The target here is a GatB/YqeY domain-containing protein from bacteria, and the binder is a 71-residue minibinder. The starting design is two helices joined by a short loop. Both helices lie against a mostly helical face of the target, where a few greasy side chains sit among many charged ones. Everything below, structures and outcomes alike, is computed: each effect comes from how a structure prediction model rated the interface, and no experiment has confirmed any of it.

Target sequence: MKARLQQDMKEALKSHDKIRLQTIRMVLAAIKNAEIEKMHPLADEEMAAVIQREIKMRKEALEQFARGGREDLVRQTEAEIKVLEDYLPQQLSDSELRKVIRQTISEVGAQSSKEIGKVMAALMPKIRGRADGKKASEMVRELLGAGIS

Starting binder sequence: SSEEEIAEIRQMIMMLARMLTKLVRIIKKLKRSDGGAGDPELEEELERYRRAAEYAAQRLKAYIQELREEQ

Here is the predicted structure of the unmutated complex.
Amino acid sequence: MKARLQQDMKEALKSHDKIRLQTIRMVLAAIKNAEIEKMHPLADEEMAAVIQREIKMRKEALEQFARGGREDLVRQTEAEIKVLEDYLPQQLSDSELRKVIRQTISEVGAQSSKEIGKVMAALMPKIRGRADGKKASEMVRELLGAGIS
Amino acid sequence: SSEEEIAEIRQMIMMLARMLTKLVRIIKKLKRSDGGAGDPELEEELERYRRAAEYAAQRLKAYIQELREEQ
């Protein structure tokens, strides 16, 4: 992921894509700051978490820019969000994740929370990069504990 | 031009100041709430404004750095 960001920054500079260039520079700076805080290089999942946080900050700022009459910042911020989203797969909503979990429970025939490991082994390839693994395991336990769905 | 650059910086500072004023108002409301847990809706609102203010500050910093590099 980091090498892809660095290459895309180089391409954005060559093509004079100022919004993409600025966006990638800000993400690389955020990754560097997180690496300093953690005192180690980030894994791709940790970089994805940084990018998700950058998207969330921008979404929250859009409302304030609009209230301030800064439609130019709204448009620029929306463009930055689209750039960042290219580095992340589409995330599953809570309802979509529950649906995939229910289907997986049915497919493996799990009946109780004692079988959560079996469910997770079949589930993880389906949700890789689209959902939080900890949140998914909590939902699996919740659905198995509430009885057969 | 210098005038356009100064105007843009001023507008960004004013927008950041408005966000900080809102944060102060939310913090005052949270201090009036009883109990340690606070009000979850106010805490979420606080976090939204904090994130928005953080982005606005990052944007101002990036703009200033761009101006320094383009001399």
């Amino acid at each position: 992921m980091k090498a892809r960001l660095q290459q895309d920054m180089k391409e954005a500079l060559k093509s004079h894509d100022k919004i993409r260039l600025q966006t990638i520079r800000m993400v690389l700076a955020a990754i560097k700051n997180a690496e300093i805080e953690k005192m180690h290089p980030l894994a791709d999942e940790e970089m994805a978490a940084v990018i998700q946080r950058e998207i969330k900050m921008r979404k929250e700022a859009l409302e304030q820019f609009a209230r301030g009459g800064r439609e130019d910042l709204v448009r620029q911020t929306e463009a930055e969000i689209k750039v960042l989203e290219d580095y992340l797969p589409q995330q599953l909503s809570d309802s979509e994740l529950r649906k995939v979990i229910r289907q997986t429970i049915s497919e493996v025939g799990a009946q109780s929370s004692k079988e959560i490991g079996k469910v997770m082994a079949a589930l993880m390839p389906k949700i890789r990069g689209r959902a939080d693994g900890k949140k998914a395991s909590e939902m699996v336990r919740e659905l198995l504990g509430a009885g057969i769905s | 031009s210098s005038e356009e650059e100064i105007a843009e910086i001023r507008q960004m500072i004013m927008m950041l100041a408005r966000m900080l004023t809102k944060l102060v108002r939310i913090i005052k409301k949270l201090k009036r709430s009883d109990g340690g847990a606070g009000d979850p809706e106010l805490e979420e609102e606080l976090e939204r404004y904090r994130r928005a203010a953080e982005y606005a500050a990052q944007r101002l910093k990036a703009y200033i750095q761009e101006l320094r590099e383009e001399q």

In the starting pose, binder helix 1 reached the target through E8 and Q11, which both engaged target R70, and through M15 and M19, which lay against target F65. Helix 2 did more of the work. Y55 covered a largely greasy patch (target M26, M57, A61 and F65) and hydrogen-bonded to target E80. R51 paired with target E60 but sat close to the like-charged K56, and R59 formed a salt bridge with E80. This was the first reference. A candidate replaced it only if its predicted binding was better.

The first candidate carried E8→D + Q11→D + Y55→N + R59→Q. Introduced into this binder, the set was predicted to be a setback for binding, so the reference stayed. E8 and Q11 had held target R70, while R59 had bonded to Q76 and E80. No reliable docked pose came back, so the replacement contacts are unknown. The likeliest weak point is Y55→N, since a small polar side chain cannot cover M26, M57 and F65 as an aromatic ring does, but four substitutions moved at once.

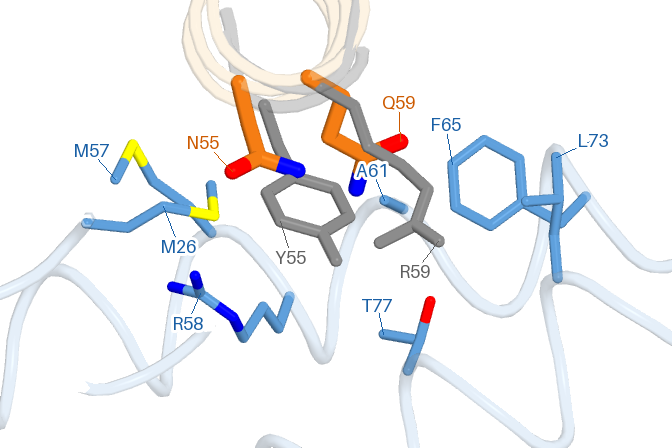
Close-up of Y55→N and R59→Q, with the variant laid onto the earlier design's pose: old side chains in gray, new ones in orange, and target residues, including M57, F65, L73 and Q76, in blue. Throughout, dashed lines are the polar contacts of just the one model drawn; the text goes by what most predictions agree on, which may be fewer bonds.

Next came Q11→W + R59→E. With the reference taking on this pair, its engagement with the target was predicted to be impaired, and the pair was dropped. Q11 had hydrogen-bonded to target R70 and rested against it; R59 had paired with target E80. The model gave no trustworthy placement for either new side chain. A plausible reason is charge: R59→E puts an acid where a base had faced the acidic E80. The tryptophan may have contributed too, and this pair cannot separate them.

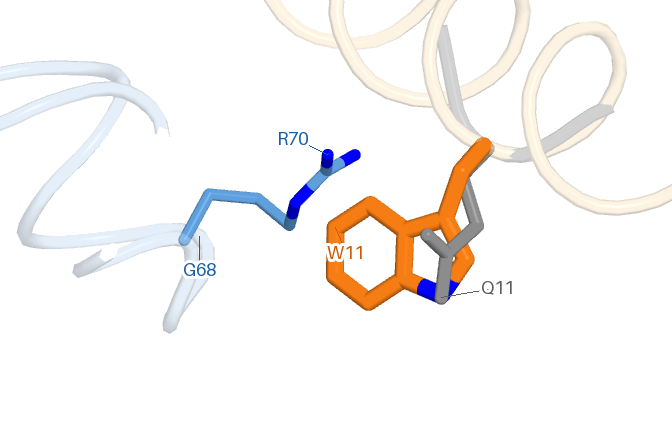
Close-up of Q11→W, with the variant laid onto the earlier design's pose, next to target G68 and R70.

Mutation: I9→L + M15→Y + R18→Q + V24→S, all on helix 1. Predicted binding call: weakened relative to the reference, which was kept. M15 was the main contact of the four, lying against target F65, R70 and L73. R18 only grazed G68, and I9 and V24 had no lasting contact with the target. The new pose was too uncertain to read. Tyrosine is bulkier and more polar than methionine, so it may have fitted poorly beside F65 and L73, though that is only an inference from a set of four.

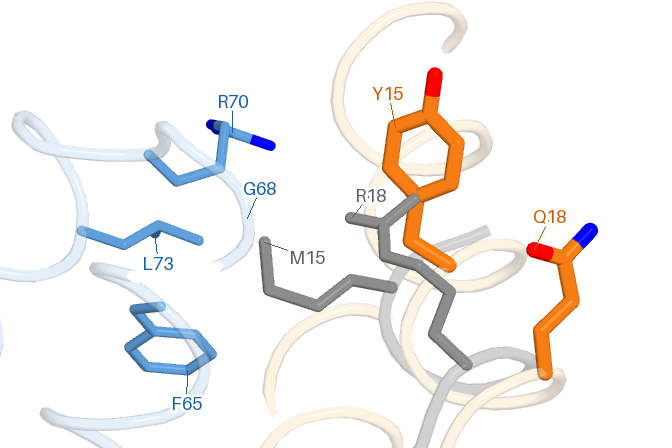
Close-up of M15→Y and R18→Q, with the variant laid onto the earlier design's pose, near target F65, G68, R70 and L73.

The following candidate was R51→Q + R59→I. Introduced into this binder, it was predicted to be a setback, and the reference did not change. Both positions are on helix 2. R51 had touched target K56, M57 and E60, with a salt bridge to E60, and R59 had bonded to Q76 and E80. Both substitutions remove a positive charge that had an acidic partner, which may have cost something. Without a dependable pose, the contacts don't show which loss mattered.

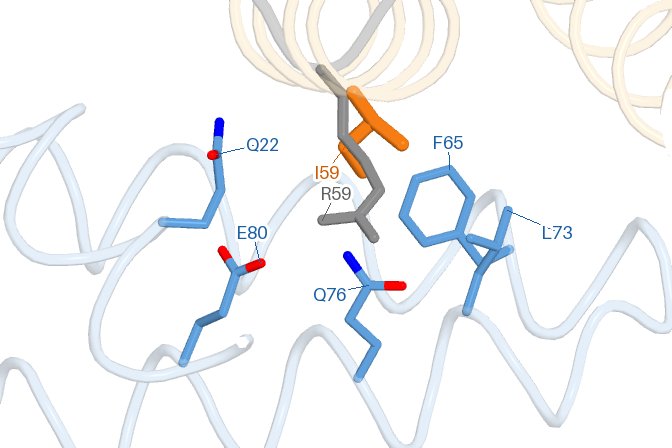
Close-up of R59→I, with target Q22, F65, L73, Q76 and E80 drawn.

Then R51→N + A52→L. If the binder took on this pair, its engagement was predicted to be preserved: about level with the reference, and so not carried forward. N51 kept its contact with target M57 and exchanged the salt bridge to E60 for a hydrogen bond, while L52 still covered E60 and A61 and also reached Q64. On helix 1, E8 lost its salt bridge to R70, and M15 let go of R70 and L73. The gains and losses probably offset each other.

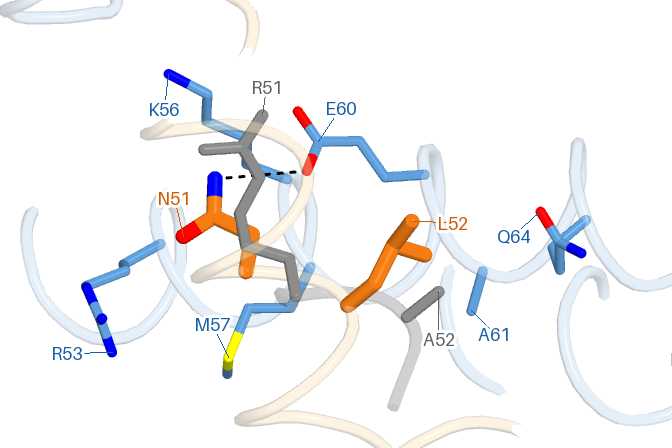
Close-up of R51→N and A52→L, with target R53, K56, M57, E60, A61 and Q64 drawn.

Mutation: E8→N + R18→K. Predicted binding call: unchanged relative to the reference, which stayed in place. E8 had paired with target R70 while sitting near the like-charged D72; N8 merely brushed R70. K18 lost the faint touch on G68 that arginine had, and M15 came away from L73. Asparagine is uncharged, so it gave up both the attraction to R70 and the repulsion from D72, which may be why so little changed.

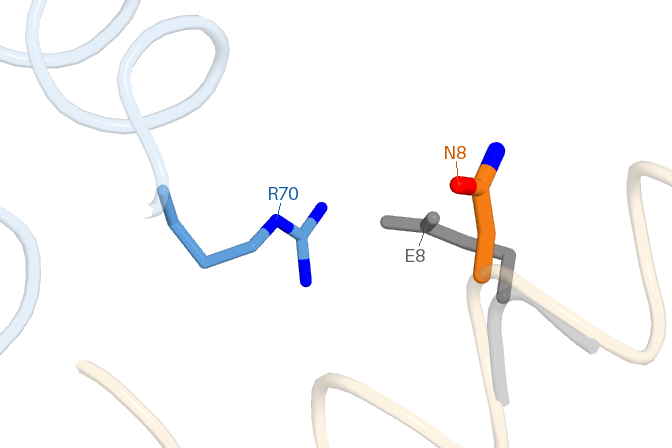
Close-up of E8→N beside target R70.

The next candidate combined R48→E + Y49→L + A56→S + R59→Y, all on helix 2. Introduced into this binder, the set was predicted to be a setback, and it was discarded. R48 had rested on target E60, Y49 had hydrogen-bonded to Q64 and R67, A56 had only skimmed F65, and R59 had held Q76 and E80. The new pose could not be trusted. One likely problem is R48→E, which sets an acid against the acidic E60, but the other three substitutions can't be excluded.

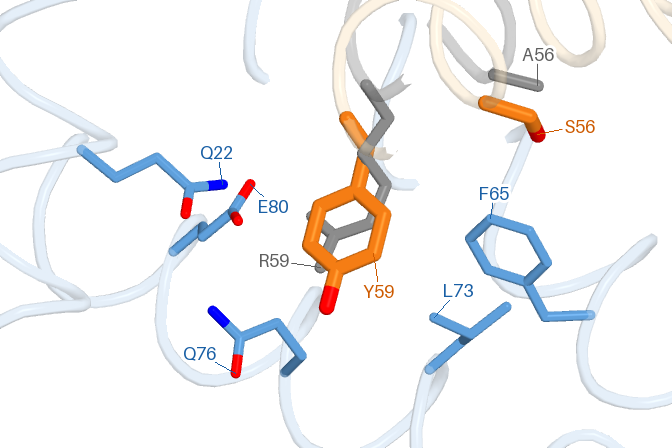
Close-up of R59→Y and A56→S, with target Q22, F65, L73, Q76 and E80 drawn.

After that came R51→L + R59→K. With this pair, the binder's engagement with the target was predicted to be greatly enhanced, and the pair became the new reference. L51 still covered target K56, M57 and E60, without arginine's salt bridge to E60 or its clash of charge with K56. K59 kept both the hydrogen bond to Q76 and the salt bridge to E80, giving up only the contact with L73. Nearby, Q58 picked up M26, while M15 lost L73 and M19 lost F65. A greasy side chain next to M57, with no positive charge facing K56, plausibly suits this spot, but the two substitutions were not tested apart.

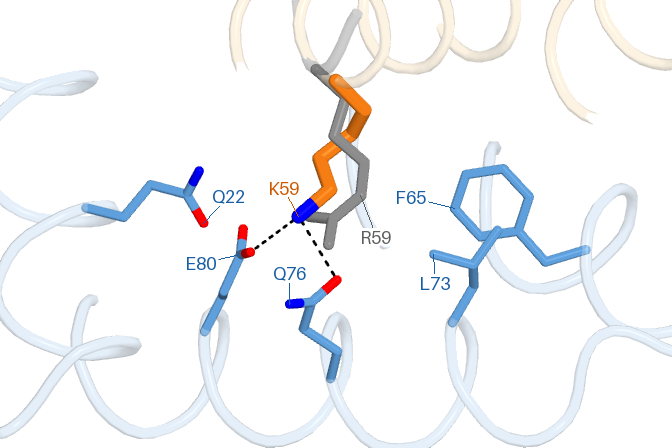
Close-up of R59→K, with target Q22, F65, L73, Q76 and E80 drawn.

Mutation: K22→R + E44→D. Predicted binding call: unchanged relative to the reference, so neither was carried forward. K22, on helix 1, and E44, on helix 2, had both lacked a stable contact with the target. R22 now came close to target R67, a like charge, while D44 formed a salt bridge with K134. One new repulsion and one new attraction may simply have cancelled.

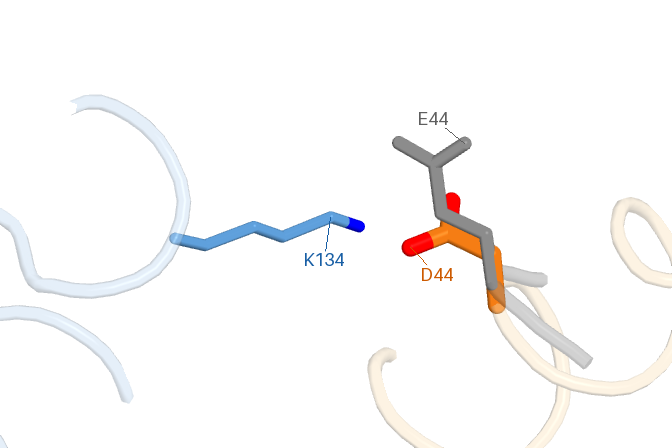
Close-up of E44→D beside target K134.

R18→K + Y49→F + L51→Y + E54→R followed. Introduced into this binder, the four were predicted to be a severe setback, and the reference held. In it, Y49 touched target Q64 and hydrogen-bonded to R67, L51 covered K56, M57 and E60, and E54 paired with R53 while leaning on M57. No clear pose emerged. E54→R is a natural suspect, because it turns an attraction to R53 into a repulsion, yet the set doesn't isolate it.

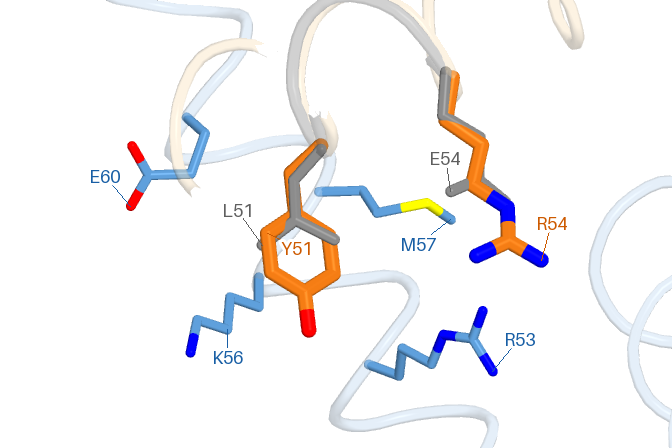
Close-up of L51→Y and E54→R, with target R53, K56, M57 and E60 drawn.

Another candidate took on Q11→Y + A56→H. Its engagement with the target was predicted to be badly impaired, and the reference was retained. Q11 had been lying against target R70, whereas A56 had no steady partner on the target. The model was unsure where the new side chains would go. Both replacements are much larger than the originals, so crowding is a reasonable guess, but the contacts don't explain so large a drop.

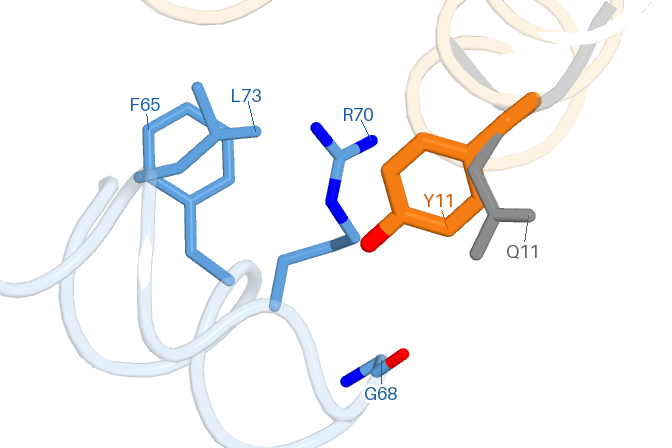
Close-up of Q11→Y, with the variant laid onto the earlier design's pose, near target F65, G68, R70 and L73.

Mutation: A52→N + E54→Y. Predicted binding call: far weaker than the reference, which remained. A52 had sat against target E60 and A61, and E54 had held R53 by a salt bridge while touching M57. The resulting arrangement was not resolved with any confidence. Tyrosine has no negative charge with which to pair with R53, and that is probably part of the cost; A52→N may have added to it.

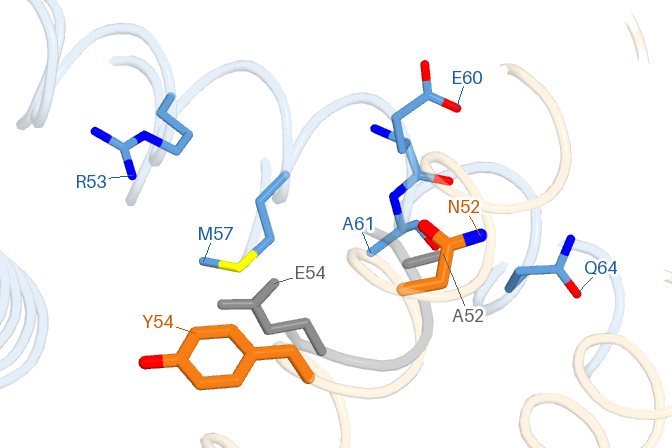
Close-up of A52→N and E54→Y, with target R53, M57, E60, A61 and Q64 drawn.

M12→Y + K59→L came next. Introduced into this binder, the pair was predicted to be a neutral change, and the reference was kept. Y12 gained a contact with target L73 where M12 had none. L59 gave up the bonds to Q76 and E80 and settled against F65 instead, and Y49 lost its hydrogen bond to R67. New greasy contacts seem to have made up for the lost polar ones.

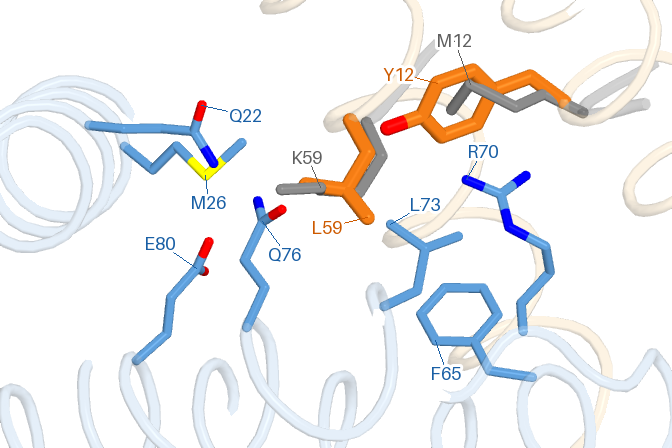
Close-up of K59→L and M12→Y, with target residues including M26, F65, L73, Q76 and E80 drawn.

The next candidate was M15→A + K22→R + E44→D + Y63→E. If the binder took on these four, its engagement was predicted to be enhanced, and all four entered the reference. A15 kept target F65 but lost R70. M12 and M19 both moved onto F65, and M19 also reached A61. R22 hydrogen-bonded to Q64, E63 made faint contact with Q22 and Q76, and D44 found no steady partner this time. Against that, E8 lost its salt bridge to R70, and Y55 lost M26 and T77. The smaller alanine may have left room for the neighbouring methionines on F65. K22→R + E44→D had been neutral as a pair, but the gain still can't be assigned to one substitution.

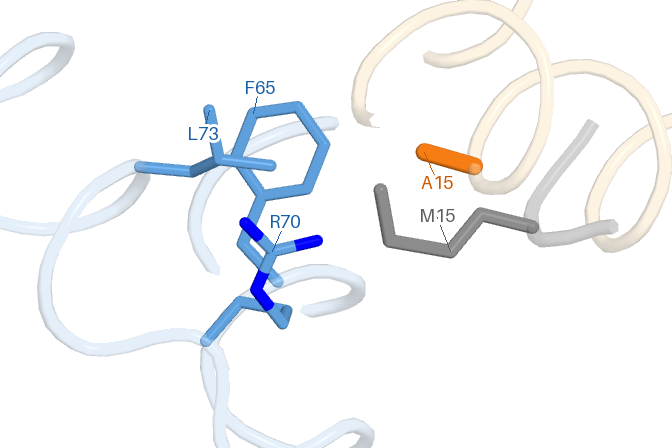
Close-up of M15→A, with target F65, R70 and L73 drawn.

Mutation: E5→F + K59→E. Predicted binding call: much weaker than the reference, which was left alone. E5 had made only passing contact with target K18. K59 was doing far more in this reference: a hydrogen bond to Q22, contact with Q22 and M26, and a salt bridge to E80. The model offered no firm pose. An acid at position 59 would again face E80 with a like charge, the likeliest reason here, though E5→F came along with it.

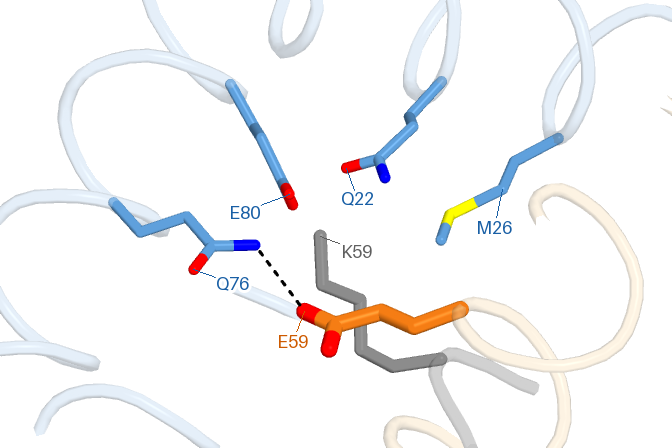
Close-up of K59→E, with target Q22, M26, Q76 and E80 drawn.

R18→E + E66→T was then tried. Introduced into this binder, it was predicted to be a neutral change and was not adopted. E18 formed a salt bridge with target R70, where R18 had barely met G68. T66 kept the hydrogen bond to Q22 but lost the broader contact that glutamate had made. The new charge pair may have balanced the smaller side chain at 66.

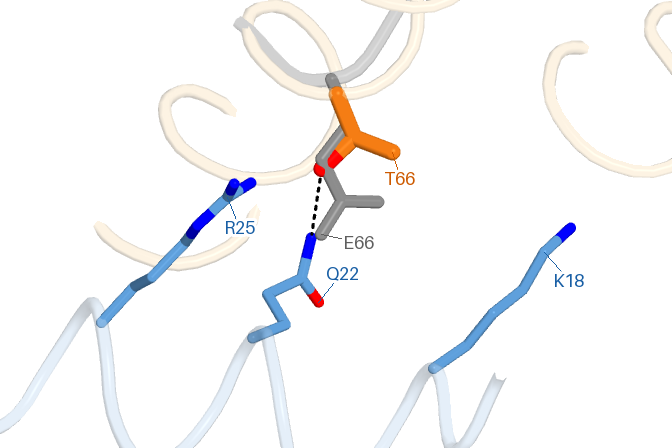
Close-up of E66→T, with target K18, Q22 and R25 drawn.

A further candidate paired M19→I + Y49→L. With both in place, engagement with the target was predicted to be enhanced, and they joined the reference. Oddly, the direct contacts shrank: I19 kept target Q64 but lost A61 and F65, and L49 kept Q64 but lost the hydrogen bonds to Q64 and R67. The visible gain was at R18, whose side chain now hydrogen-bonded to the backbone of R67 and lay against R67 and G68. That may account for the improvement, since the swapped residues' own contacts do not.

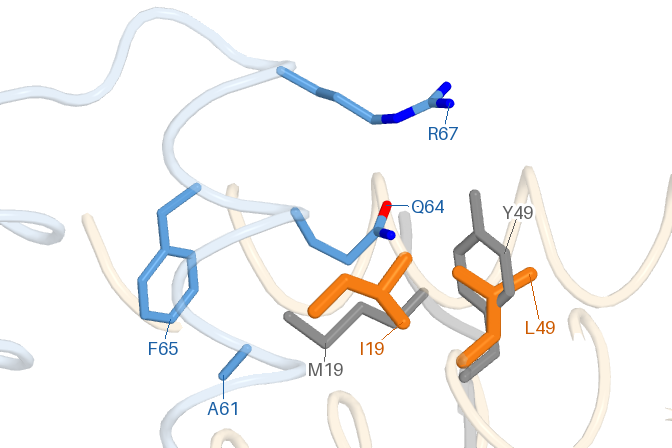
Close-up of M19→I and Y49→L, with target A61, Q64, F65 and R67 drawn.

Mutation: Q11→E + L20→E, both on helix 1. Predicted binding call: far weaker than the reference, which stood. Q11 had hydrogen-bonded to target R70 and rested on it; L20 had no steady contact with the target. No usable pose was returned. Charge alone would have favored an acid near R70, so the contacts don't explain this result. Replacing greasy L20 with a charged residue may have disturbed the binder itself.

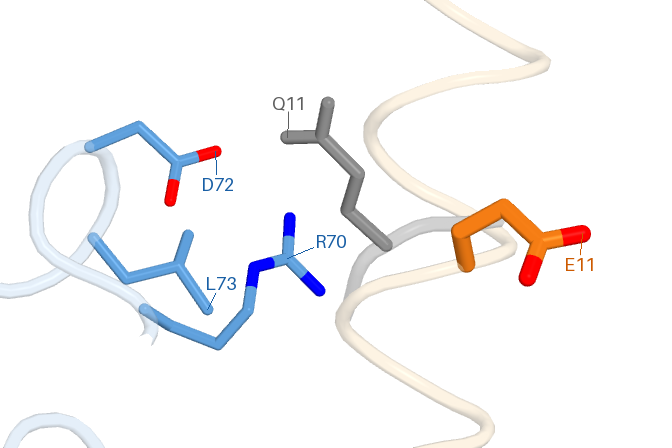
Close-up of Q11→E, with the variant laid onto the earlier design's pose, near target R70, D72 and L73.

The overall best was therefore the reference carrying R51→L, R59→K, M15→A, K22→R, E44→D, Y63→E, M19→I and Y49→L. It was predicted to bind far better than the starting design, with a confidently modelled interface.

Final binder sequence: SSEEEIAEIRQMIMALARILTRLVRIIKKLKRSDGGAGDPELEDELERLRLAAEYAAQKLKAEIQELREEQ

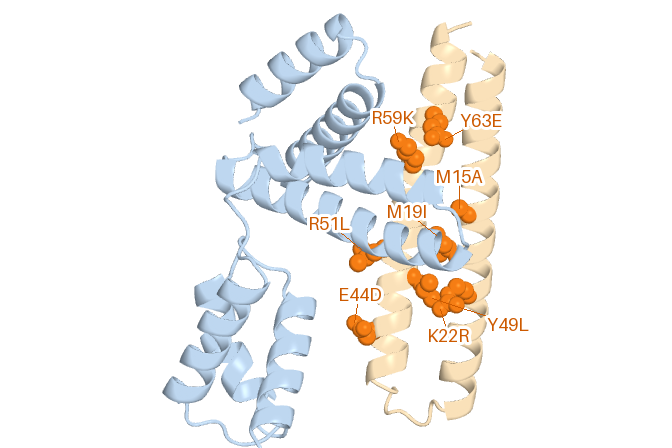
The whole final complex, with the target in pale blue, the binder in pale orange, and the side chains that differ from the start as orange spheres.

What did this target want, as far as the predictions go? Mainly a helix 2 that matched its mix of greasy and charged residues. They favored an aromatic side chain at 55 over target M57, A61 and F65, leucine at 51 beside M57, and an acid at 54 to pair with R53; both candidates that replaced E54 fell far behind. At 59, lysine served best, bonding to Q22 and E80. Leucine was tolerated there alongside M12→Y, but glutamate, facing E80, was in a losing candidate both times. Small alanine at 52 was a sound choice, with leucine tolerated in one pair and asparagine part of a large loss.

On helix 1, the predictions favored keeping glutamine at 11 against R70, since all four candidates that changed it lost, each with other substitutions on board. Alanine at 15 went with better contacts to F65, and arginine at 18 and 22 reached R67 and Q64. Position 49 depended on context: leucine appeared in one losing set and one winning pair. The things to avoid were acids facing E60 or E80, a base facing R53, and bulky swaps at 11 or 56. Most of these substitutions were tested in company, so treat each lesson as a lead to test singly.